Student: How can a binder cover a patch of hydrophobic helix while satisfying the charged and polar groups around it? That is the problem on this ribbon-helix-helix domain-containing protein from Tardiphaga sp.

The target: MSAVRKRSVTLGATKTSISLEDEFWDAFKSIARVRGLTTSQLVESIAADKQTSNLSSVVRIFILKCALSSEILSRPSSEDSQWL

The starting 93-residue minibinder: PSKEELLREIRRLAGRLRSLIRRIAELRIRRGEDPEAVEREAAMKAWSVNYFVAVMEQEAAEHEGVEPELADSVSAMEEMVASLEAEARRLAQ

Backbone model:
């Protein structure tokens, strides 16, 4: 089982950190790429949708929601294309 | 709500999510989907729930004042439970 690691995310002048396994973080990056966004732009899009005081919480919840919907974690074939 | 109350609720909701993931997998297999693919998908979803809880517990152990973050997680997990319950009902009909 992969260890949980802290990751820095930069939003303009603001830094925050989230603690995620490599697989979750890779899924988030894949979502951003498919949508044509940087990871920072994806976070801003999620946060701008609602009033939120904590971007880490928003990002963690978003990743879990995507995982449970099977939109990203069930078929990583586009991720394979990008890596190759 | 206290940090301990919120973590207890998160663990309870995680248990319900795992139970619903299993039930949905069973229904999908009964409808004729490939059992190996369905079970792999269900295992990844359950794993994702378990890692989310582990992150919440680690954050709560390492930091003070995390109750707003934990409350946001509770609210989101309640919505996820409702969504999976609705999915299970549709698959059962």
């Amino acid at each position: 089982m992969s260890a949980v690691r802290k990751r820095s995310v930069t939003l303009g002048a603001t830094k925050t950190s989230i603690s995620l396994e490599d697989e979750f973080w890779d899924a988030f990056k894949s979502i951003a790429r498919v949508r044509g966004l940087t990871t920072s732009q994806l976070v801003e899009s999620i946060a701008a949708d609602k009033q939120t005081s904590n971007l880490s919480s928003v990002v963690r919840i978003f990743i879990l929601k995507c995982a449970l919907s099977s939109e990203i974690l069930s078929r990583p074939s586009s991720e394979d294309s990008q890596w190759l | 709500p206290s940090k301990e109350e919120l973590l207890r609720e998160i663990r309870r909701l995680a248990g319900r999510l795992r139970s619903l993931i299993r039930r949905i997998a069973e229904l999908r297999i009964r409808r004729g989907e490939d059992p190996e693919a369905v079970e792999r998908e269900a295992a990844m979803k359950a794993w994702s729930v378990n890692y989310f809880v582990a992150v919440m517990e680690q954050e709560a152990a390492e930091h003070e004042g995390v109750e707003p973050e934990l409350a946001d997680s509770v609210s989101a997990m309640e919505e996820m439970v409702a969504s999976l319950e609705a999915e299970a009902r549709r698959l059962a009909q």

Tutor: However plausible, all the structures and binding effects here are predictions, not measurements. The binder's second and third helices supply most of the starting contacts. Each step is compared with the baseline, the best design so far.

Student: How would Glu69Ser with Ala76Val, both in the binder's third helix, change the interaction?

Tutor: They are predicted to weaken it. Glu69 hydrogen-bonds to target Asn54 and rests against Ser57, while the shorter serine hardly reaches either. Val76 meets target Ile61 as alanine did. Lost reach may be the cause, but the mutations come together. Neither is kept.

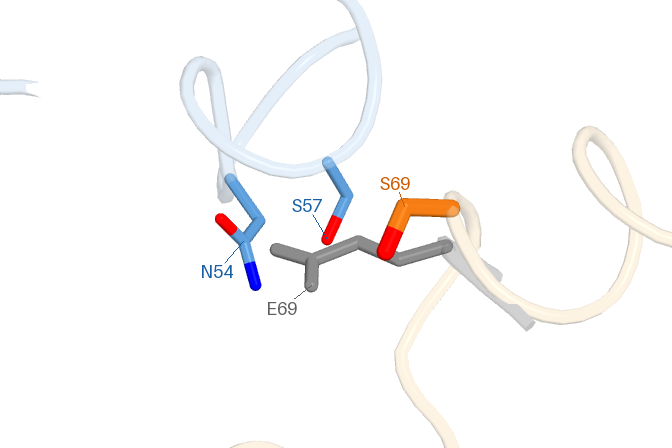
Glu69Ser by target Asn54 and Ser57, with the old binder overlaid on the new pose, the old side chain gray, the new orange and target residues blue. Each close-up shows one of several predicted models, with close polar atoms joined by dashes; the text counts only contacts that most of the models share.

Student: Suppose we introduce Glu69Asp alone. What happens to binding?

Tutor: Predicted binding stays put, and so does the baseline. Aspartate is shorter but keeps the carboxylate, the bond to Asn54 and the contact with Ser57.

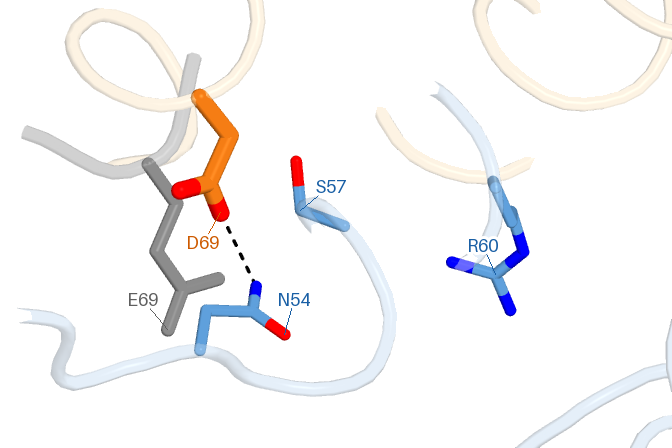
Glu69Asp with target Asn54, Ser57 and Arg60.

Student: Would Glu41Gln, in the second helix, loosen the binder's grip?

Tutor: No, the modelled grip is about the same. Glutamine gives up glutamate's hydrogen bond to target Ser70, and binder Lys45 loses its bonds there too, so this polar cluster seems to contribute little. Glu41 stays.

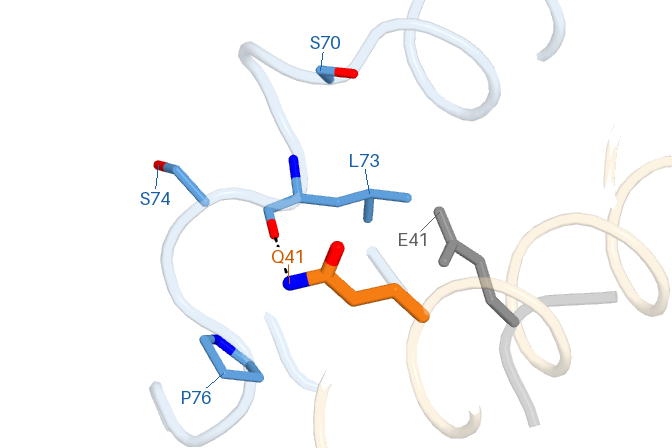
Glu41Gln with target Ser70, Leu73, Ser74 and Pro76.

Student: Estimate whether Lys45Arg, one turn along, improves, impairs or maintains binding.

Tutor: It likely maintains it. Both long, positive side chains hydrogen-bond to target Ser70 and the backbone of Leu68. Arginine leans on Leu73 instead of Ser70, with no predicted benefit, so lysine remains.

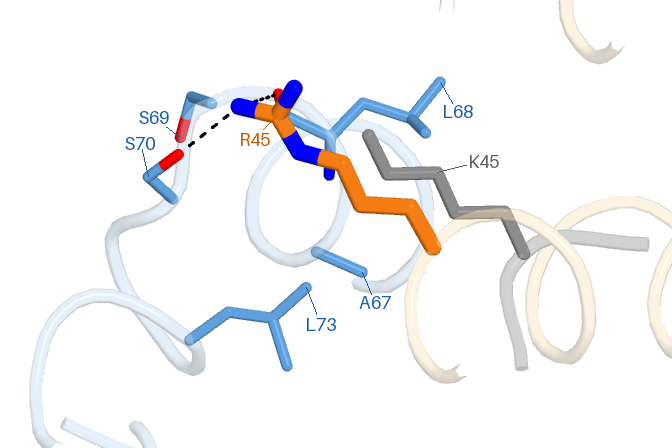
Lys45Arg with target Ala67, Leu68, Ser69, Ser70 and Leu73.

Student: In which direction does Lys45Ile shift affinity?

Tutor: Downward, in the prediction. Isoleucine touches target Leu68 but cannot make lysine's hydrogen bonds. The pose also shifts, with binder Ile21 replacing Leu17 against Leu68. Since Glu41Gln shed those bonds harmlessly, the branched shape may matter as well. We keep lysine.

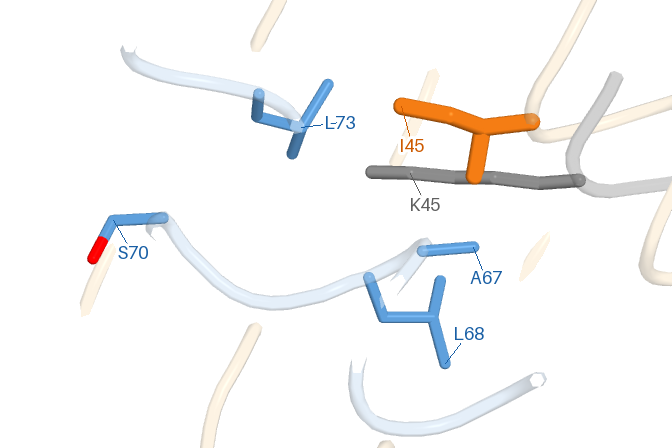
Lys45Ile with target Ala67, Leu68, Ser70 and Leu73.

Student: Does Tyr51Phe, midway along the second helix, sacrifice binding strength?

Tutor: No, predicted strength improves, making this the baseline. Tyrosine lies against target Met1, Glu21 and Phe24. Phenylalanine, lacking the hydroxyl, keeps these and adds Glu23, while binder Val49 gains contact with Leu68. The ring may settle better here, though the contacts offer no firm explanation.

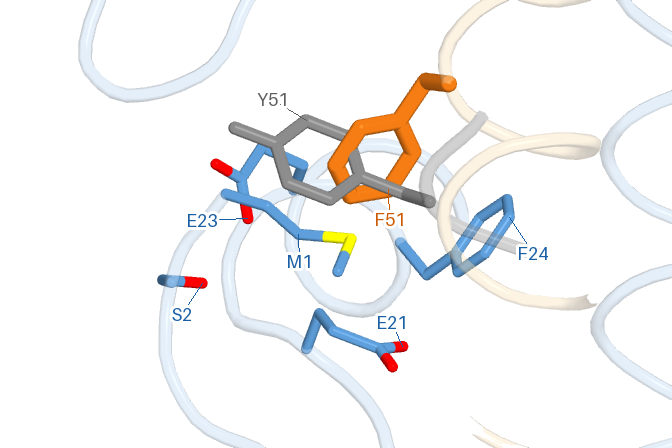
Tyr51Phe with target Met1, Ser2, Glu21, Glu23 and Phe24.

Student: How would Met44Thr with Val55Ser, on the same helix, affect the interaction?

Tutor: They are expected to strengthen it, and both enter the baseline. Met44 only grazes target Leu73, whereas threonine meets Trp83. Val55 presses on target Met1, Glu21, Phe24 and Arg60. Serine still touches Phe24 and hydrogen-bonds to both Glu21 and Arg60. A hydroxyl can donate and accept, which plausibly suits these opposite charges, but the credit belongs to the pair.

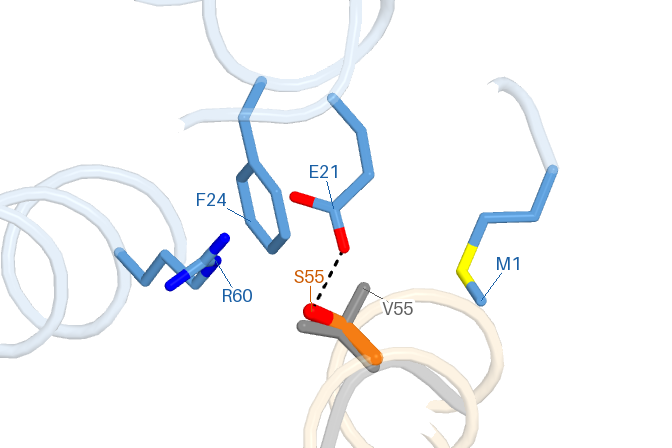
Val55Ser with target Met1, Glu21, Phe24 and Arg60.

Student: What happens with Leu17Met, in the first helix, plus Ser55Gln?

Tutor: Predicted binding falls sharply, so both are dropped. Methionine contacts target Leu68 just as leucine does. Glutamine still bonds to Arg60 but loses Glu21 and Phe24. That makes position 55 the likelier cause, without clearing Met17.

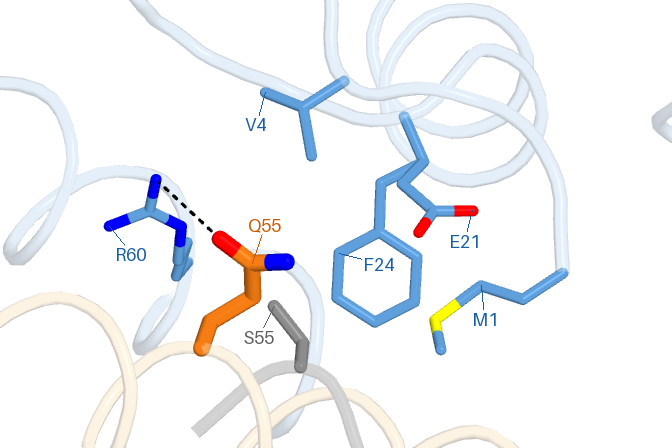
Ser55Gln with target Met1, Val4, Glu21, Phe24 and Arg60.

Student: Would Ser55Thr alone loosen the grip?

Tutor: Yes, the modelled grip loosens, and serine stays. Threonine touches target Phe24 and Arg60 but makes neither hydrogen bond, and binder Glu59 loses its salt bridge to Arg60. The extra methyl may keep the hydroxyl from lining up.

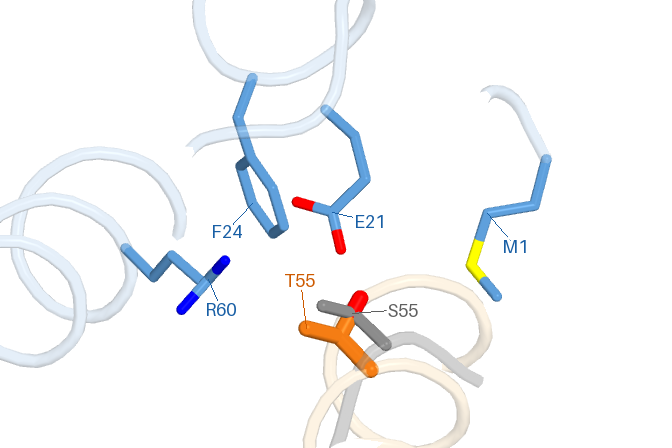
Ser55Thr with target Met1, Glu21, Phe24 and Arg60.

Student: Does Ser48Phe with Ser55His improve, impair or maintain binding?

Tutor: It likely maintains it, leaving the baseline unchanged. In the second helix, Ser48 touches only target Trp83, whereas phenylalanine reaches a hydrophobic pocket of Ala27, Ile63, Ala67, Ile72 and Pro76. Histidine keeps the bonds to Glu21 and Arg60, so a larger residue can make them. However, the Glu59 salt bridge and Glu69's bond to Asn54 disappear. Gains and losses may cancel.

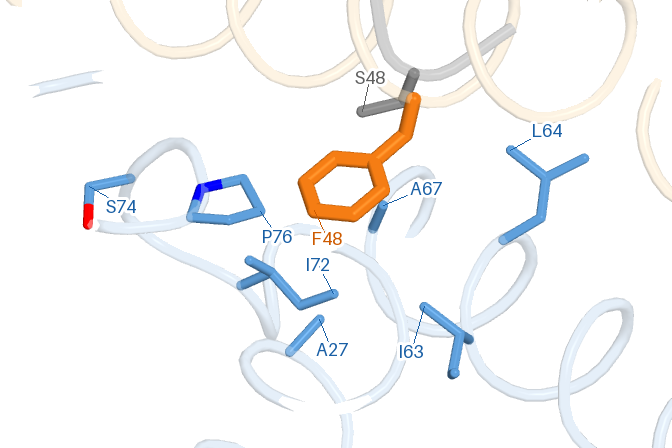
Ser48Phe with target Ala27, Ile63, Leu64, Ala67, Ile72, Ser74 and Pro76.

Student: Which way do Val49Leu and Ala54Glu, also in the second helix, move affinity?

Tutor: Neither way, by prediction, and neither is kept. Val49 skims target Leu64 and Leu68, and leucine only brushes Leu64. Glu54 touches target Met1 as alanine does, its charge finding no partner. Both positions seem peripheral.

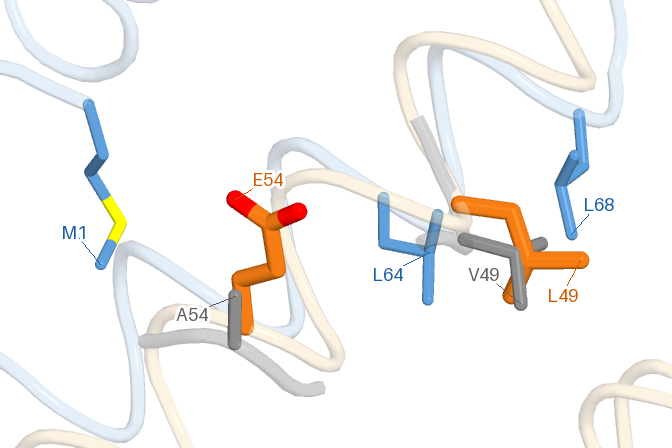
Ala54Glu and Val49Leu with target Met1, Leu64 and Leu68.

Student: Does Ser48Trp cost binding strength?

Tutor: No, computed strength improves, and Trp48 joins the baseline. In place of serine's contact with target Trp83, tryptophan fills the pocket phenylalanine found and extends to Glu23 and Phe24. Binder Ile21, Thr44 and Trp47 gain contacts too. Burying the broad ring probably drives the gain, though phenylalanine, seen only alongside His55, gives no clean comparison.

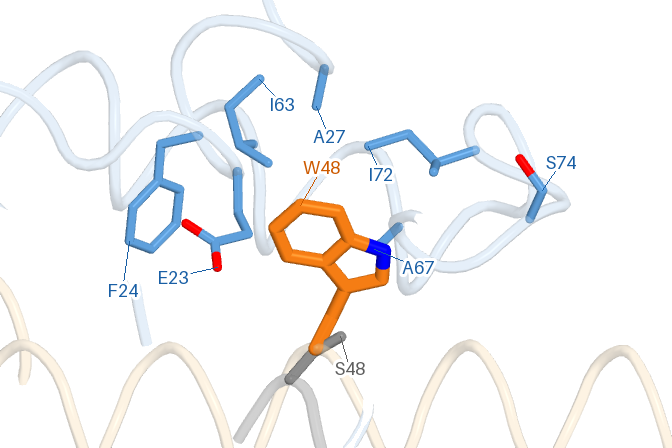
Ser48Trp with target Glu23, Phe24, Ala27, Ile63, Ala67, Ile72 and Ser74.

Student: How would Glu41Pro change the interaction?

Tutor: It likely wouldn't. Glu41 now scarcely meets target Ser70, and proline has no lasting contact, so there is little to lose. Glutamate remains.

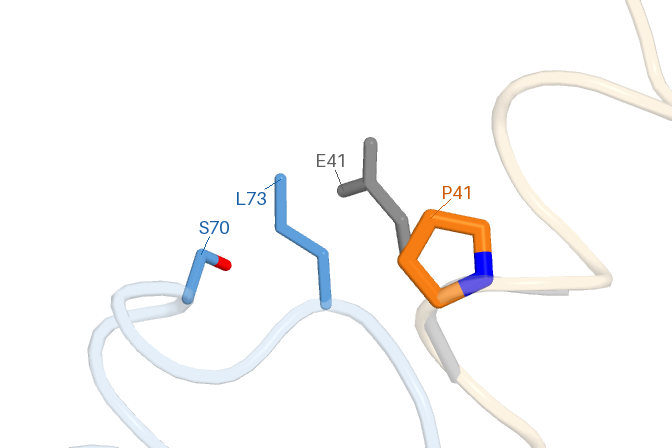
Glu41Pro with target Ser70 and Leu73.

Student: And if we introduce Ala54His?

Tutor: Predicted binding holds steady. Both residues merely graze target Met1, and binder Phe51 loses its contact there. The added ring finds little to hold, so alanine stays.

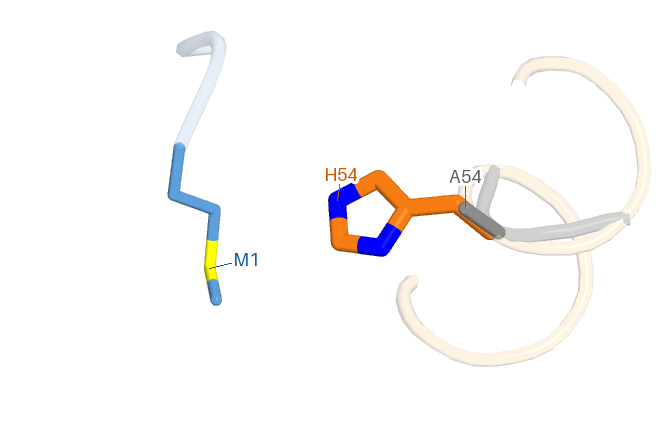
Ala54His with target Met1.

Student: Would Phe51Leu with Glu69Asp lose grip on the target?

Tutor: No, the modelled grip is much the same, as is the case for Glu69Asp alone earlier. Leucine keeps target Met1, Glu23 and Phe24 while giving up Glu21, and aspartate again bonds to Asn54. An aromatic ring appears optional at 51. The baseline stands.

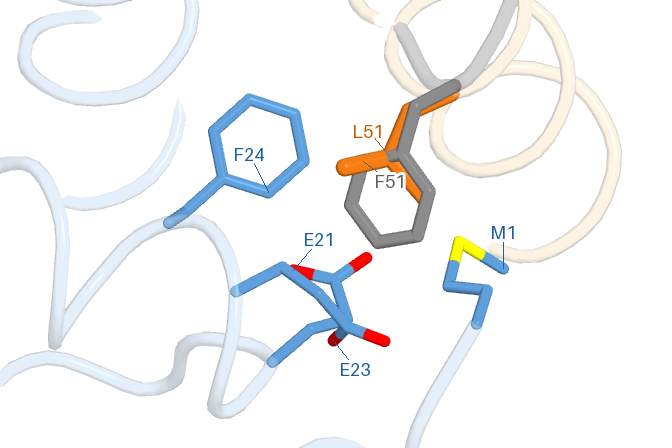
Phe51Leu with target Met1, Glu21, Glu23 and Phe24.

Student: Estimate the effect of Phe51Tyr on binding.

Tutor: It likely maintains it, so phenylalanine stays. Tyrosine keeps all of phenylalanine's contacts and adds hydrogen bonds to target Glu23 and the backbone of Ser2. In the starting design its hydroxyl has no such partners, which may explain why removing it helps only there.

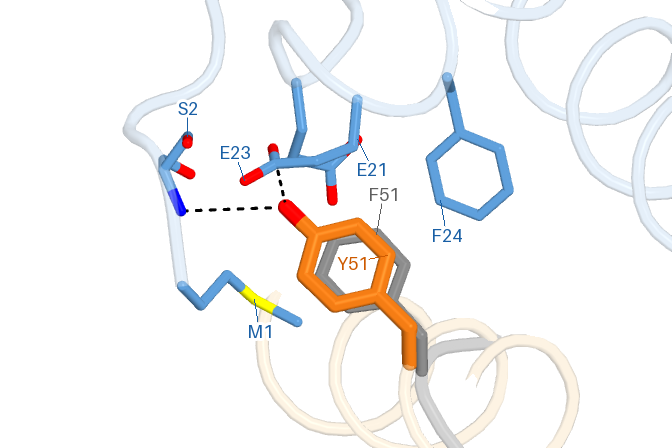
Phe51Tyr with target Met1, Ser2, Glu21, Glu23 and Phe24.

Student: Which design comes out best?

Tutor: The one carrying Met44Thr, Ser48Trp, Tyr51Phe and Val55Ser. It is predicted to bind far better than the start, with a confidently modelled interface.

Its sequence: PSKEELLREIRRLAGRLRSLIRRIAELRIRRGEDPEAVEREAATKAWWVNFFVASMEQEAAEHEGVEPELADSVSAMEEMVASLEAEARRLAQ

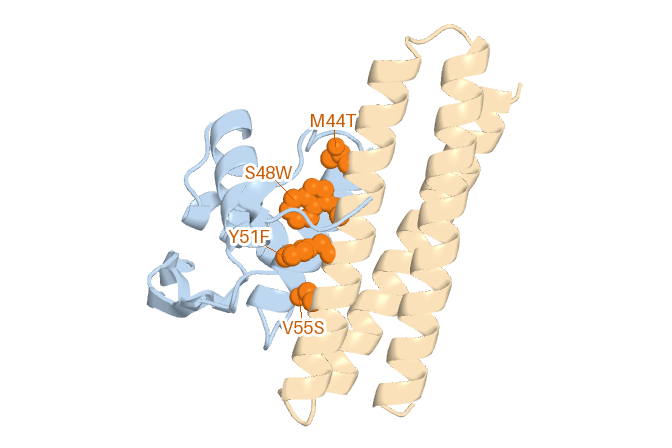
The final complex, with the target pale blue, the binder pale orange and side chains that differ from the start as orange spheres.

Student: So what does this target want from a binder?

Tutor: The predictions favor a hydrophobic center with well-placed polar partners around it. At binder position 48, they favor tryptophan, spanning the target pocket from Phe24 to Ile72. Position 51 takes phenylalanine against Met1 and Phe24, with leucine or tyrosine comparable in the final setting. Binder Trp47, Phe52 and Met80 extend the packing, though no step varies them.

At 55, the predictions favor serine bonding to both target Glu21 and Arg60, with binder Glu59 also holding Arg60. Position 45 suits lysine or arginine, and 69 suits either acid, reaching target Asn54. Thr44 is supported only together with Ser55, while 41, 49 and 54 seem tolerant.

They argue against isoleucine at 45 and threonine at 55, against pairing Ser69 with Val76, and most strongly against pairing Met17 with Gln55.